Substitutions in a nanobody against a bacterial CAP domain

The nanobody covers a surface of a bacterial CAP domain-containing protein where helices, strands and loops meet, presenting nonpolar side chains, histidines, acidic groups and exposed backbone. All structures and outcomes here come from structure prediction, and no binding has been measured.

Target sequence: MKVKNTHSILYSFSLLIITFGFITPSYAEKGKNAEQQELIKLINEGRKKKDLKPLKLGQSEDKAAQKWAEHMQKTNDLVHGGFDGAQCIGEGEDAKKVYNAWMGSKPHREGLMGKEYREIGIGKAGKYWVVNLK

Starting nanobody: QVQLQESGGGLVQAGGSLRLSCAASGTIEDIFYAGWYRQAPGKERELVASIDSGGSTNYADSVKGRFTISRDNAKNTVYLQMNSLKPEDTAVYYCAVLVPIVAGSGRDKRYWGQGTQVTVSS

Computed backbone of the complex, before any changes:
Amino acid sequence: MKVKNTHSILYSFSLLIITFGFITPSYAEKGKNAEQQELIKLINEGRKKKDLKPLKLGQSEDKAAQKWAEHMQKTNDLVHGGFDGAQCIGEGEDAKKVYNAWMGSKPHREGLMGKEYREIGIGKAGKYWVVNLK
Amino acid sequence: QVQLQESGGGLVQAGGSLRLSCAASGTIEDIFYAGWYRQAPGKERELVASIDSGGSTNYADSVKGRFTISRDNAKNTVYLQMNSLKPEDTAVYYCAVLVPIVAGSGRDKRYWGQGTQVTVSS
Repeated sequence: MKVKNTHSILYSFSLLIITFGFITPSYAEKGKNAEQQELIKLINEGRKKKDLKPLKLGQSEDKAAQKWAEHMQKTNDLVHGGFDGAQCIGEGEDAKKVYNAWMGSKPHREGLMGKEYREIGIGKAGKYWVVNLK
Repeated sequence: QVQLQESGGGLVQAGGSLRLSCAASGTIEDIFYAGWYRQAPGKERELVASIDSGGSTNYADSVKGRFTISRDNAKNTVYLQMNSLKPEDTAVYYCAVLVPIVAGSGRDKRYWGQGTQVTVSS
């Protein structure tokens, strides 16, 4: 009994130390630069604070978002398109600026924090940003 | 629907100043983004300055340090203060806004003004 209880307590403390996950929110998504990765991180941190599931990169949404960001850069025109679902568009040089703009707008914040969404696509071209949600 | 009315354009000598106003009216709950664009004859329309609902601003390189965009949410009005004007600033200036249309969709509708002429003489 004494050895069993002592080993369980010590191993429980040791197991707690090693059971911390290695969720590295800041890593290169395939084809995503550092600012796009930061935006995914900011969105998923905000969702976690609201007890929402994190969004995962979805390939079709992501390709569509990137293509549309490039379209907006080429035309120098901030306009929705290239995706039929929920979409946020914006201008900003960095992820924090565009995230704060959307979160400061209730309709856009409700989009980013929508509990029904599972996947995200993120496009960036120059100052233009596209987030597709599915 | 939303209507935009630009004012404050005109003829000014190089080195002078103008202040453009864009007053929005109609059914407006929120303006997510406002921008000033300009188009000179034979040129494509270009973004000059923008401001979002969080107050973050963006400027074309050609106007940085000379132009300032601002907004007055109580009046639904967007301003462009234009200082140290140059002949190459001569254009029709357009106001545009994005207004969210469906809660939770992220989607906005864009509205354009009719434009106001700015002419800078040497």

Each candidate is made from the best design so far, called the parent, and compared with it. Substitutions are always in the binder.

What happens on changing leucine 98 to aspartate in CDR3?

Prediction: Predicted affinity is much lower. Binder Leu98 rests against target Leu78, and with aspartate the nanobody cannot be placed reliably. A charged group probably suits this nonpolar contact poorly.

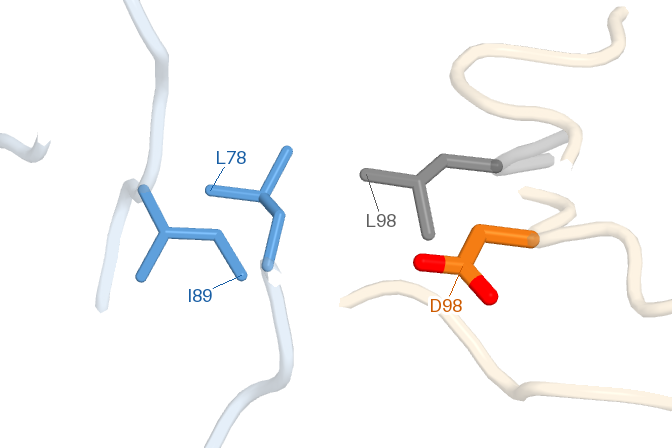
Leucine 98 to aspartate near target Leu78 and Ile89, with the old side chain gray, the new one orange and target residues blue. Only one of the repeated predictions is pictured each time, with dashes for its possible hydrogen bonds; the text goes by what most predictions agree on, which may be fewer bonds.

What if leucine 98 to aspartate is combined with phenylalanine 32 to isoleucine in CDR1 and glycine 104 to glutamate in CDR3?

Prediction: The combination is predicted to be highly damaging, leaving no dependable binding mode. In the parent, Phe32 sits against target Ala101, Trp102, Ser105 and His108, while the binder's Gly104 backbone hydrogen-bonds to target Pro107 and Tyr117. The aspartate could explain the result alone, so the other substitutions cannot be judged.

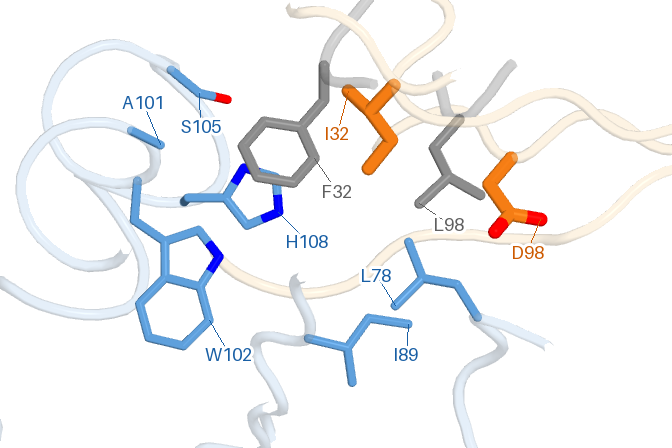
Phenylalanine 32 to isoleucine and leucine 98 to aspartate, with target Leu78, Trp102 and His108.

Does changing serine 56 to glycine in CDR2 matter?

Prediction: The substitution is predicted to be neutral, and the parent is kept. Binder Ser56 only grazes target Lys97, so glycine, which makes no lasting contact, apparently gives up little.

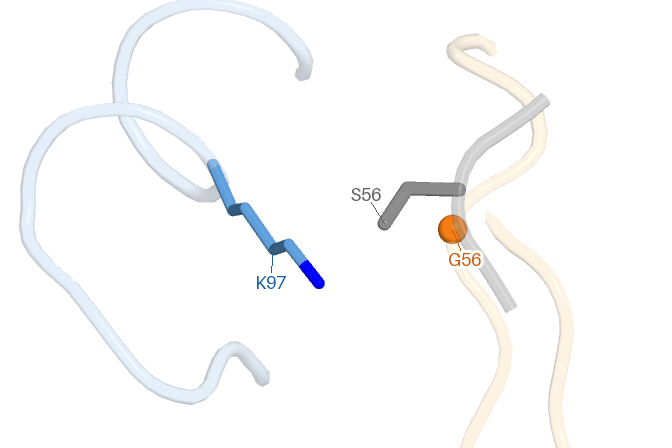
Serine 56 to glycine beside target Lys97.

How do tyrosine 33 to glycine in CDR1 and serine 53 to proline in CDR2 fare together?

Prediction: They are predicted to weaken binding greatly, and the nanobody's placement becomes uncertain. Binder Tyr33 lies against target Leu78 and Glu91 and hydrogen-bonds to the latter, whereas binder Ser53 merely brushes the surface. Losing the ring and hydroxyl is a plausible cause, though proline may also distort CDR2.

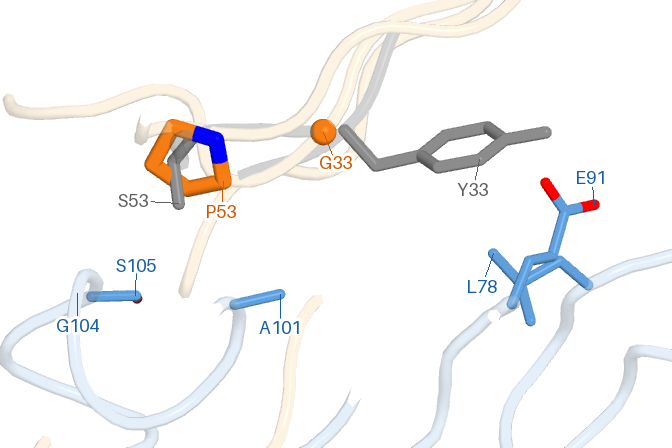
Tyrosine 33 to glycine and serine 53 to proline, with target Leu78, Glu91 and Ala101.

What follows from changing glycine 106 to valine in CDR3?

Prediction: The modelled interface improves, and this candidate becomes the parent. Glycine offers a backbone hydrogen bond to target His108, whereas valine nestles against target Pro107 and His108. Binder Glu29, Asp30 and Arg107 also gain contacts, although binder Gly104 and Ser105 lose backbone hydrogen bonds. Covering the two target rings with a nonpolar side chain seems to outweigh those losses.

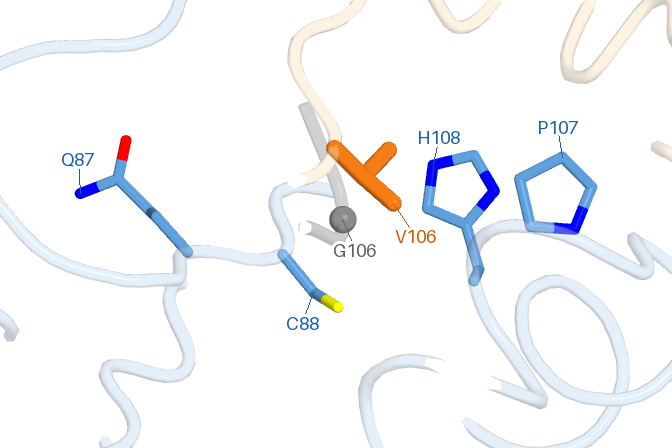
Glycine 106 to valine among target Gln87, Cys88, Pro107 and His108.

What is the effect of glycine 54 to aspartate in CDR2, with serine 105 to tyrosine and arginine 107 to asparagine in CDR3?

Prediction: The set is predicted to be strongly deleterious, and no convincing complex emerges. In the parent, Gly54 skims target Asn100 and Ala101, binder Ser105 meets target Ala86, and binder Arg107 hydrogen-bonds to target His80, Gln87 and the backbone of Phe83 and Gly85. Asparagine may be too short to replace that arginine, but its effect is not isolated.

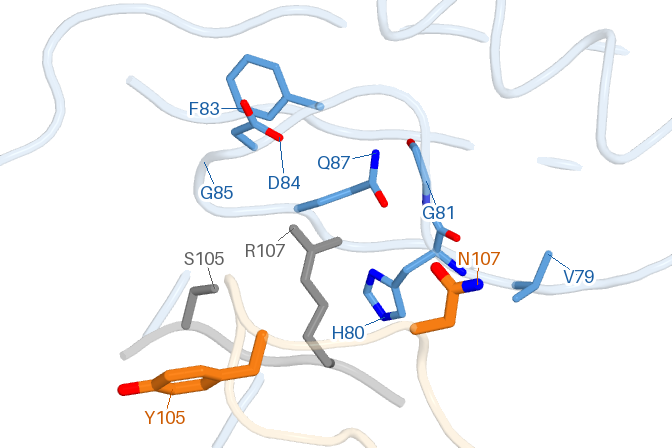
Arginine 107 to asparagine and serine 105 to tyrosine, overlaid on the parent's pose near target His80, Phe83, Gly85 and Gln87.

What about glutamate 29 to methionine and phenylalanine 32 to tyrosine in CDR1, plus serine 56 to tryptophan?

Prediction: Predicted affinity falls sharply, with no reliable pose to inspect. The parent's Glu29 touches target Pro107, and its Ser56 is peripheral. Tyrosine's added hydroxyl may fit badly in the site around target Trp102, though either accompanying substitution could contribute.

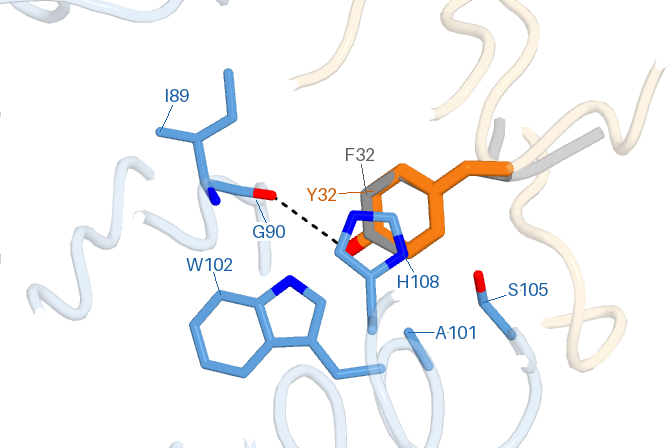
Phenylalanine 32 to tyrosine near target Ile89, Ala101, Trp102 and His108.

How does phenylalanine 32 to tyrosine fare alongside serine 53 to alanine and arginine 107 to lysine?

Prediction: This candidate is predicted to weaken binding severely and has no well-defined placement. Alanine removes the hydroxyl from binder Ser53, which in this parent hydrogen-bonds to the backbone of target Ala101. Lysine keeps arginine's charge but lacks its branched array of hydrogen-bond donors. Conservative-looking substitutions can thus be costly together.

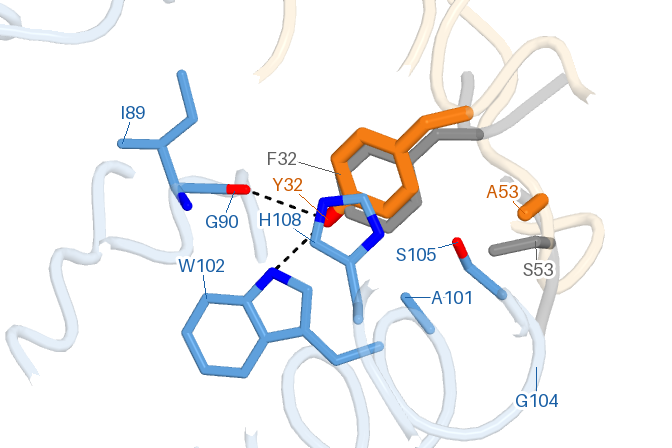
Phenylalanine 32 to tyrosine and serine 53 to alanine, with target Ala101, Trp102 and Ser105.

What results from glutamate 29 to leucine, aspartate 52 to isoleucine and proline 100 to isoleucine, one in each CDR?

Prediction: The modelled interface deteriorates drastically, and the new contacts cannot be assigned. In the parent, Glu29 and Pro100 both meet target Pro107, Pro100 also meets target His108, and binder Asp52 lies against target Ala101. Replacing proline might loosen CDR3, but the three effects cannot be separated.

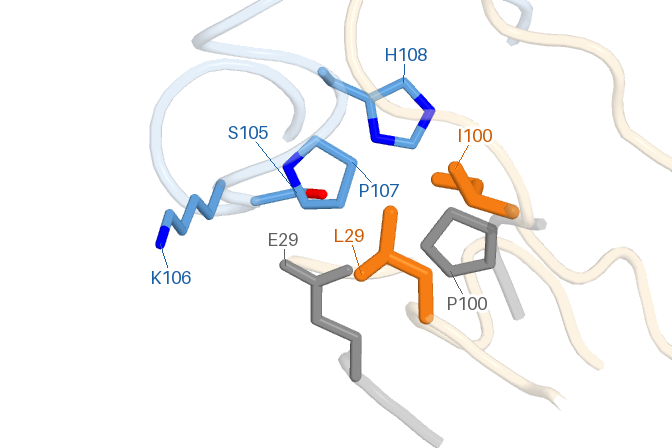
Proline 100 to isoleucine and glutamate 29 to leucine near target Pro107 and His108.

What happens with serine 53 to asparagine, glycine 54 to isoleucine and serine 105 to arginine?

Prediction: Predicted affinity is much higher, and all three pass into the new parent. Binder Asn53 keeps the hydrogen bond to the backbone of target Ala101, while binder Ile54 presses on target Asn100 and Ala101, which glycine hardly reaches. Binder Arg105 retains contact with target Ala86, adds Gly85 and hydrogen-bonds to the Asp84 backbone.

Elsewhere, binder Ser50 bonds to target Glu91, and framework Tyr37 and Leu47 engage target Asp77 and Asn76 respectively, while binder Glu29 and Asp30 lose contacts. Fuller coverage of the helix and loops probably helps, with no single substitution shown to be responsible.

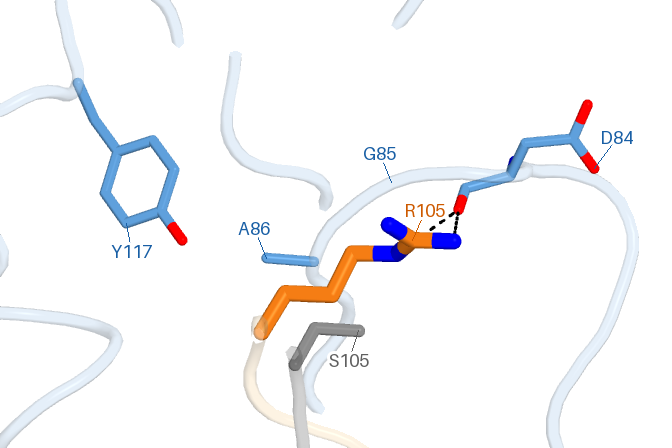
Serine 105 to arginine beside target Asp84, Gly85, Ala86 and Tyr117.

What does changing phenylalanine 32 to glycine do on its own?

Prediction: It is predicted to be very damaging. Glycine maintains none of the ring's contacts with target Ala101, Trp102, Ser105 and His108, and binder Tyr33 shifts its hydrogen bond to the backbone of target Glu91. This isolated substitution suggests that the phenyl ring is an anchor.

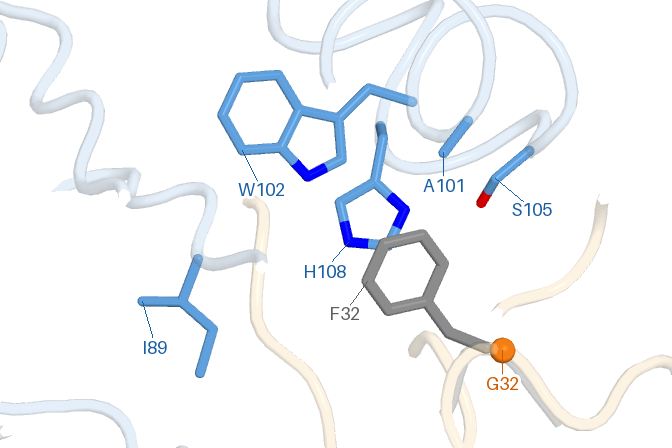
Phenylalanine 32 to glycine, with target Ala101, Trp102, Ser105 and His108.

How do aspartate 52 to glutamate and arginine 107 to threonine affect the design?

Prediction: The pair is predicted to weaken binding substantially. Either acid at binder position 52 makes only glancing contact. Threonine bonds to the backbone of target Gln87 but gives up arginine's contact with target His80 and its bonds to the Phe83 and Gly85 backbone. Framework contacts with target Asn76 and Asp77 also disappear. Lost reach is a likely cause, although the glutamate may contribute.

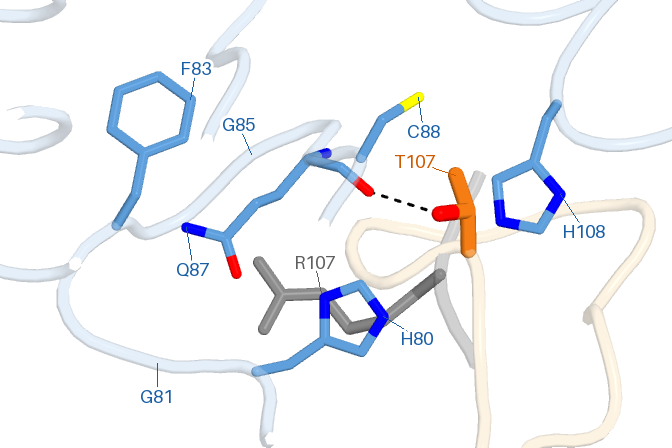
Arginine 107 to threonine near target His80, Phe83, Gly85 and Gln87.

What about aspartate 52 to asparagine, together with valine 102 to asparagine in CDR3?

Prediction: The pair is predicted to be beneficial and is carried forward. Binder Asn102 settles against target Pro107, which valine only brushes. Binder Arg107 gains a bond to the backbone of target Asp84, while binder Phe32 loses touch with target Ser105. Binder position 52 still only grazes target Glu91 and Ala101, but removing its negative charge may ease repulsion from the glutamate. Either substitution could supply the gain.

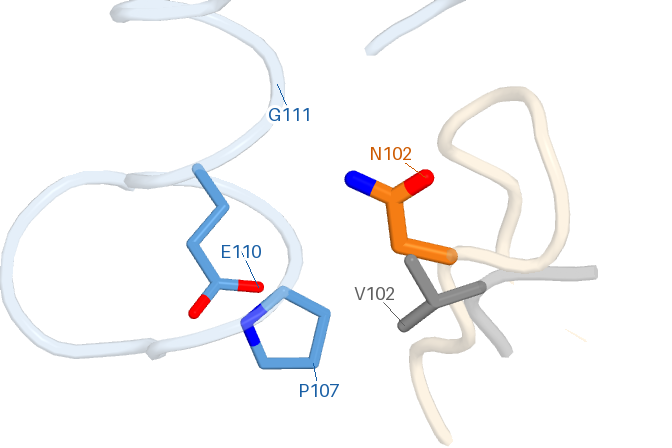
Valine 102 to asparagine beside target Pro107, Glu110 and Gly111.

What follows from changing asparagine 52 to serine?

Prediction: Predicted affinity is far lower. Serine loses asparagine's faint contacts with target Glu91 and Ala101, and binder Arg107 loses its bond to target Asp84. These small differences do not readily explain so large a drop.

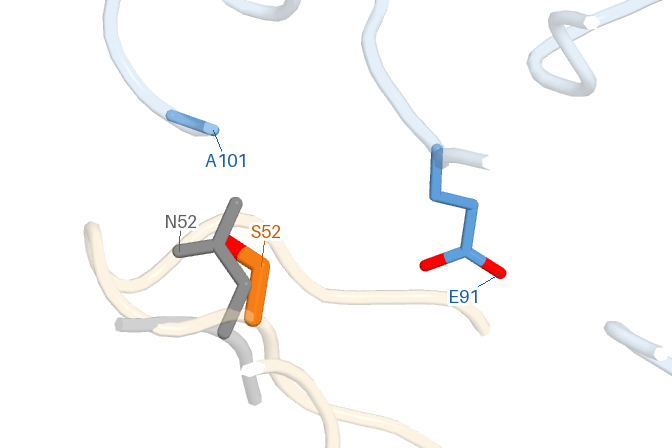
Asparagine 52 to serine near target Glu91 and Ala101.

How does phenylalanine 32 to histidine fare with isoleucine 101 to methionine and aspartate 108 to tyrosine in CDR3?

Prediction: The modelled interface deteriorates markedly. Histidine keeps phenylalanine's partners, and methionine loses only a light touch on target Pro107. Tyrosine retains hydrogen bonding to target His80 and His108 and adds contact with target Ile89, while binder Val106, Arg107 and Arg110 each lose an interaction. The contacts give no clear explanation, though a more polar ring at binder position 32 or loss of the acid beside the target histidines may matter.

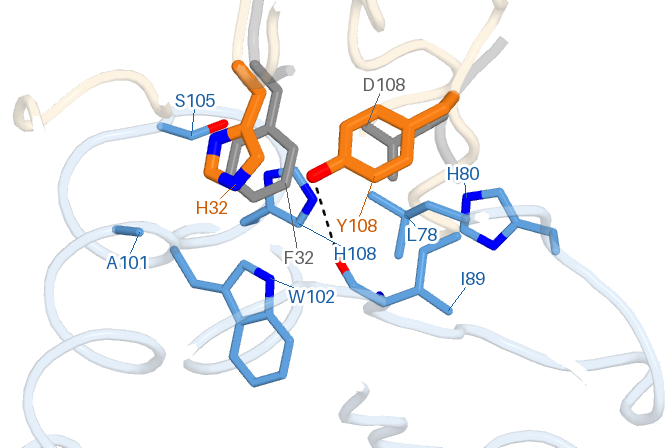
Aspartate 108 to tyrosine and phenylalanine 32 to histidine, with target His80, Ile89, Trp102 and His108.

What is the effect of serine 50 to aspartate in CDR2, with asparagine 102 to alanine and glycine 104 to threonine?

Prediction: The combination is predicted to be deleterious. Binder Ser50 hydrogen-bonds to target Glu91, whereas aspartate brings a like charge close to it. Alanine gives up the contact with target Pro107, and threonine loses glycine's marginal one with target Tyr117. Repulsion and lost packing may both play a part.

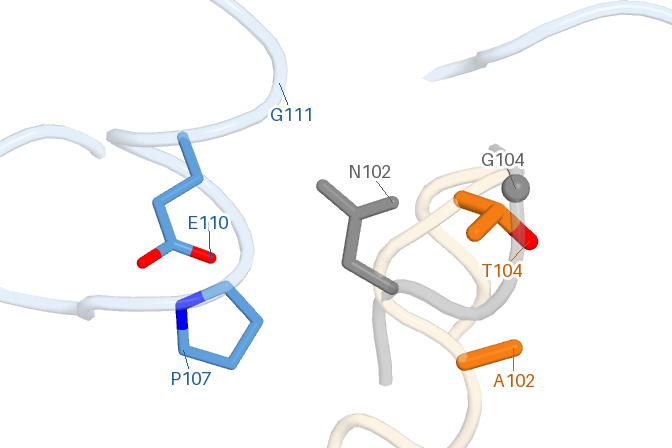
Asparagine 102 to alanine and glycine 104 to threonine near target Pro107, Glu110 and Gly111.

What results from isoleucine 54 to phenylalanine, arginine 105 to asparagine and valine 106 to leucine?

Prediction: The set is predicted to weaken binding, so the parent stays. Phenylalanine still covers target Asn100 and Ala101, asparagine still bonds to the backbone of target Asp84, and leucine trades target Gly111 for Pro107. Binder Asn58 and Arg107 lose hydrogen bonds to target Glu91 and Asp84 respectively, which suggests that the altered shapes disturb the fit elsewhere.

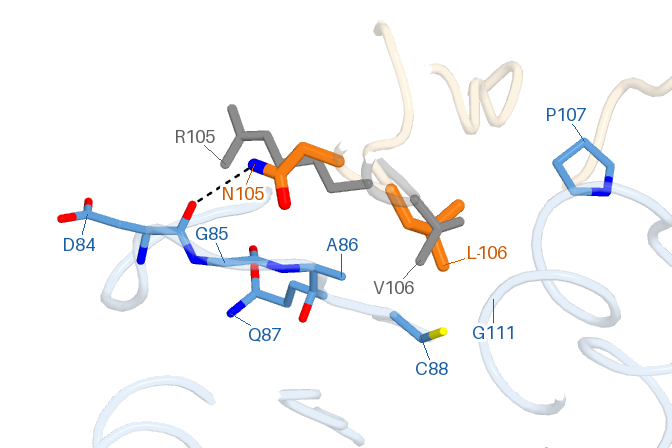
Valine 106 to leucine and arginine 105 to asparagine, with target Asp84, Ala86, Pro107 and Gly111.

The best design overall combines aspartate 52 to asparagine, serine 53 to asparagine, glycine 54 to isoleucine, valine 102 to asparagine, serine 105 to arginine and glycine 106 to valine. Its predicted affinity is much higher than the starting nanobody's, and its interface is modelled with confidence.

Final nanobody: QVQLQESGGGLVQAGGSLRLSCAASGTIEDIFYAGWYRQAPGKERELVASINNIGSTNYADSVKGRFTISRDNAKNTVYLQMNSLKPEDTAVYYCAVLVPINAGRVRDKRYWGQGTQVTVSS

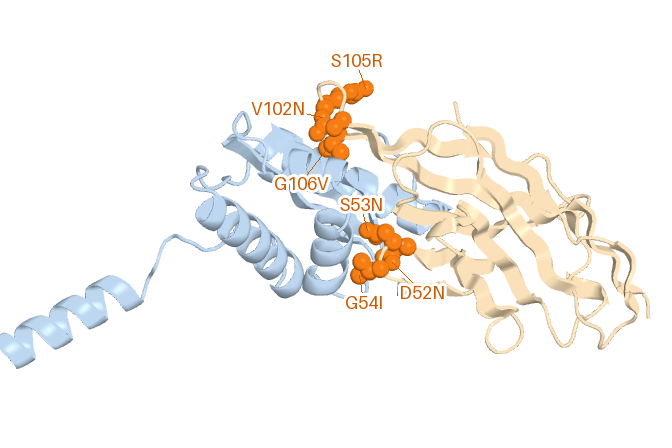
The final complex, with the target pale blue, the binder pale orange and side chains that differ from the start as orange spheres.

Against this target, the predictions favor a nonpolar core of contacts: binder Phe32 on target Ala101, Trp102 and His108, binder Leu98 and Tyr33 on target Leu78, and binder Pro100 on target Pro107 and His108. Branched side chains extend it, with binder Val106 against target Ala86, His108 and Gly111, and binder Ile54 against target Asn100 and Ala101.

Around that core, they favor matched polar groups. Target Glu91 takes neutral hydrogen-bond donors, namely binder Tyr33, Ser50 and Asn58, with Asn52 nearby, and binder Asn53 bonds to the backbone of target Ala101. The target backbone from Phe83 to Gly85 suits the long reach of binder Arg105 and Arg107. Binder Asp108 bridges target His80 and His108, and binder Arg110 forms a salt bridge with target Asp77.

Single substitutions support binder Phe32, Asn52, Leu98 and Val106 most directly, while the other preferences rest on combined changes or modelled contacts. The predictions argue against removing the phenyl anchor, putting a charge against target Leu78, placing an acid beside target Glu91 or shortening binder Arg107.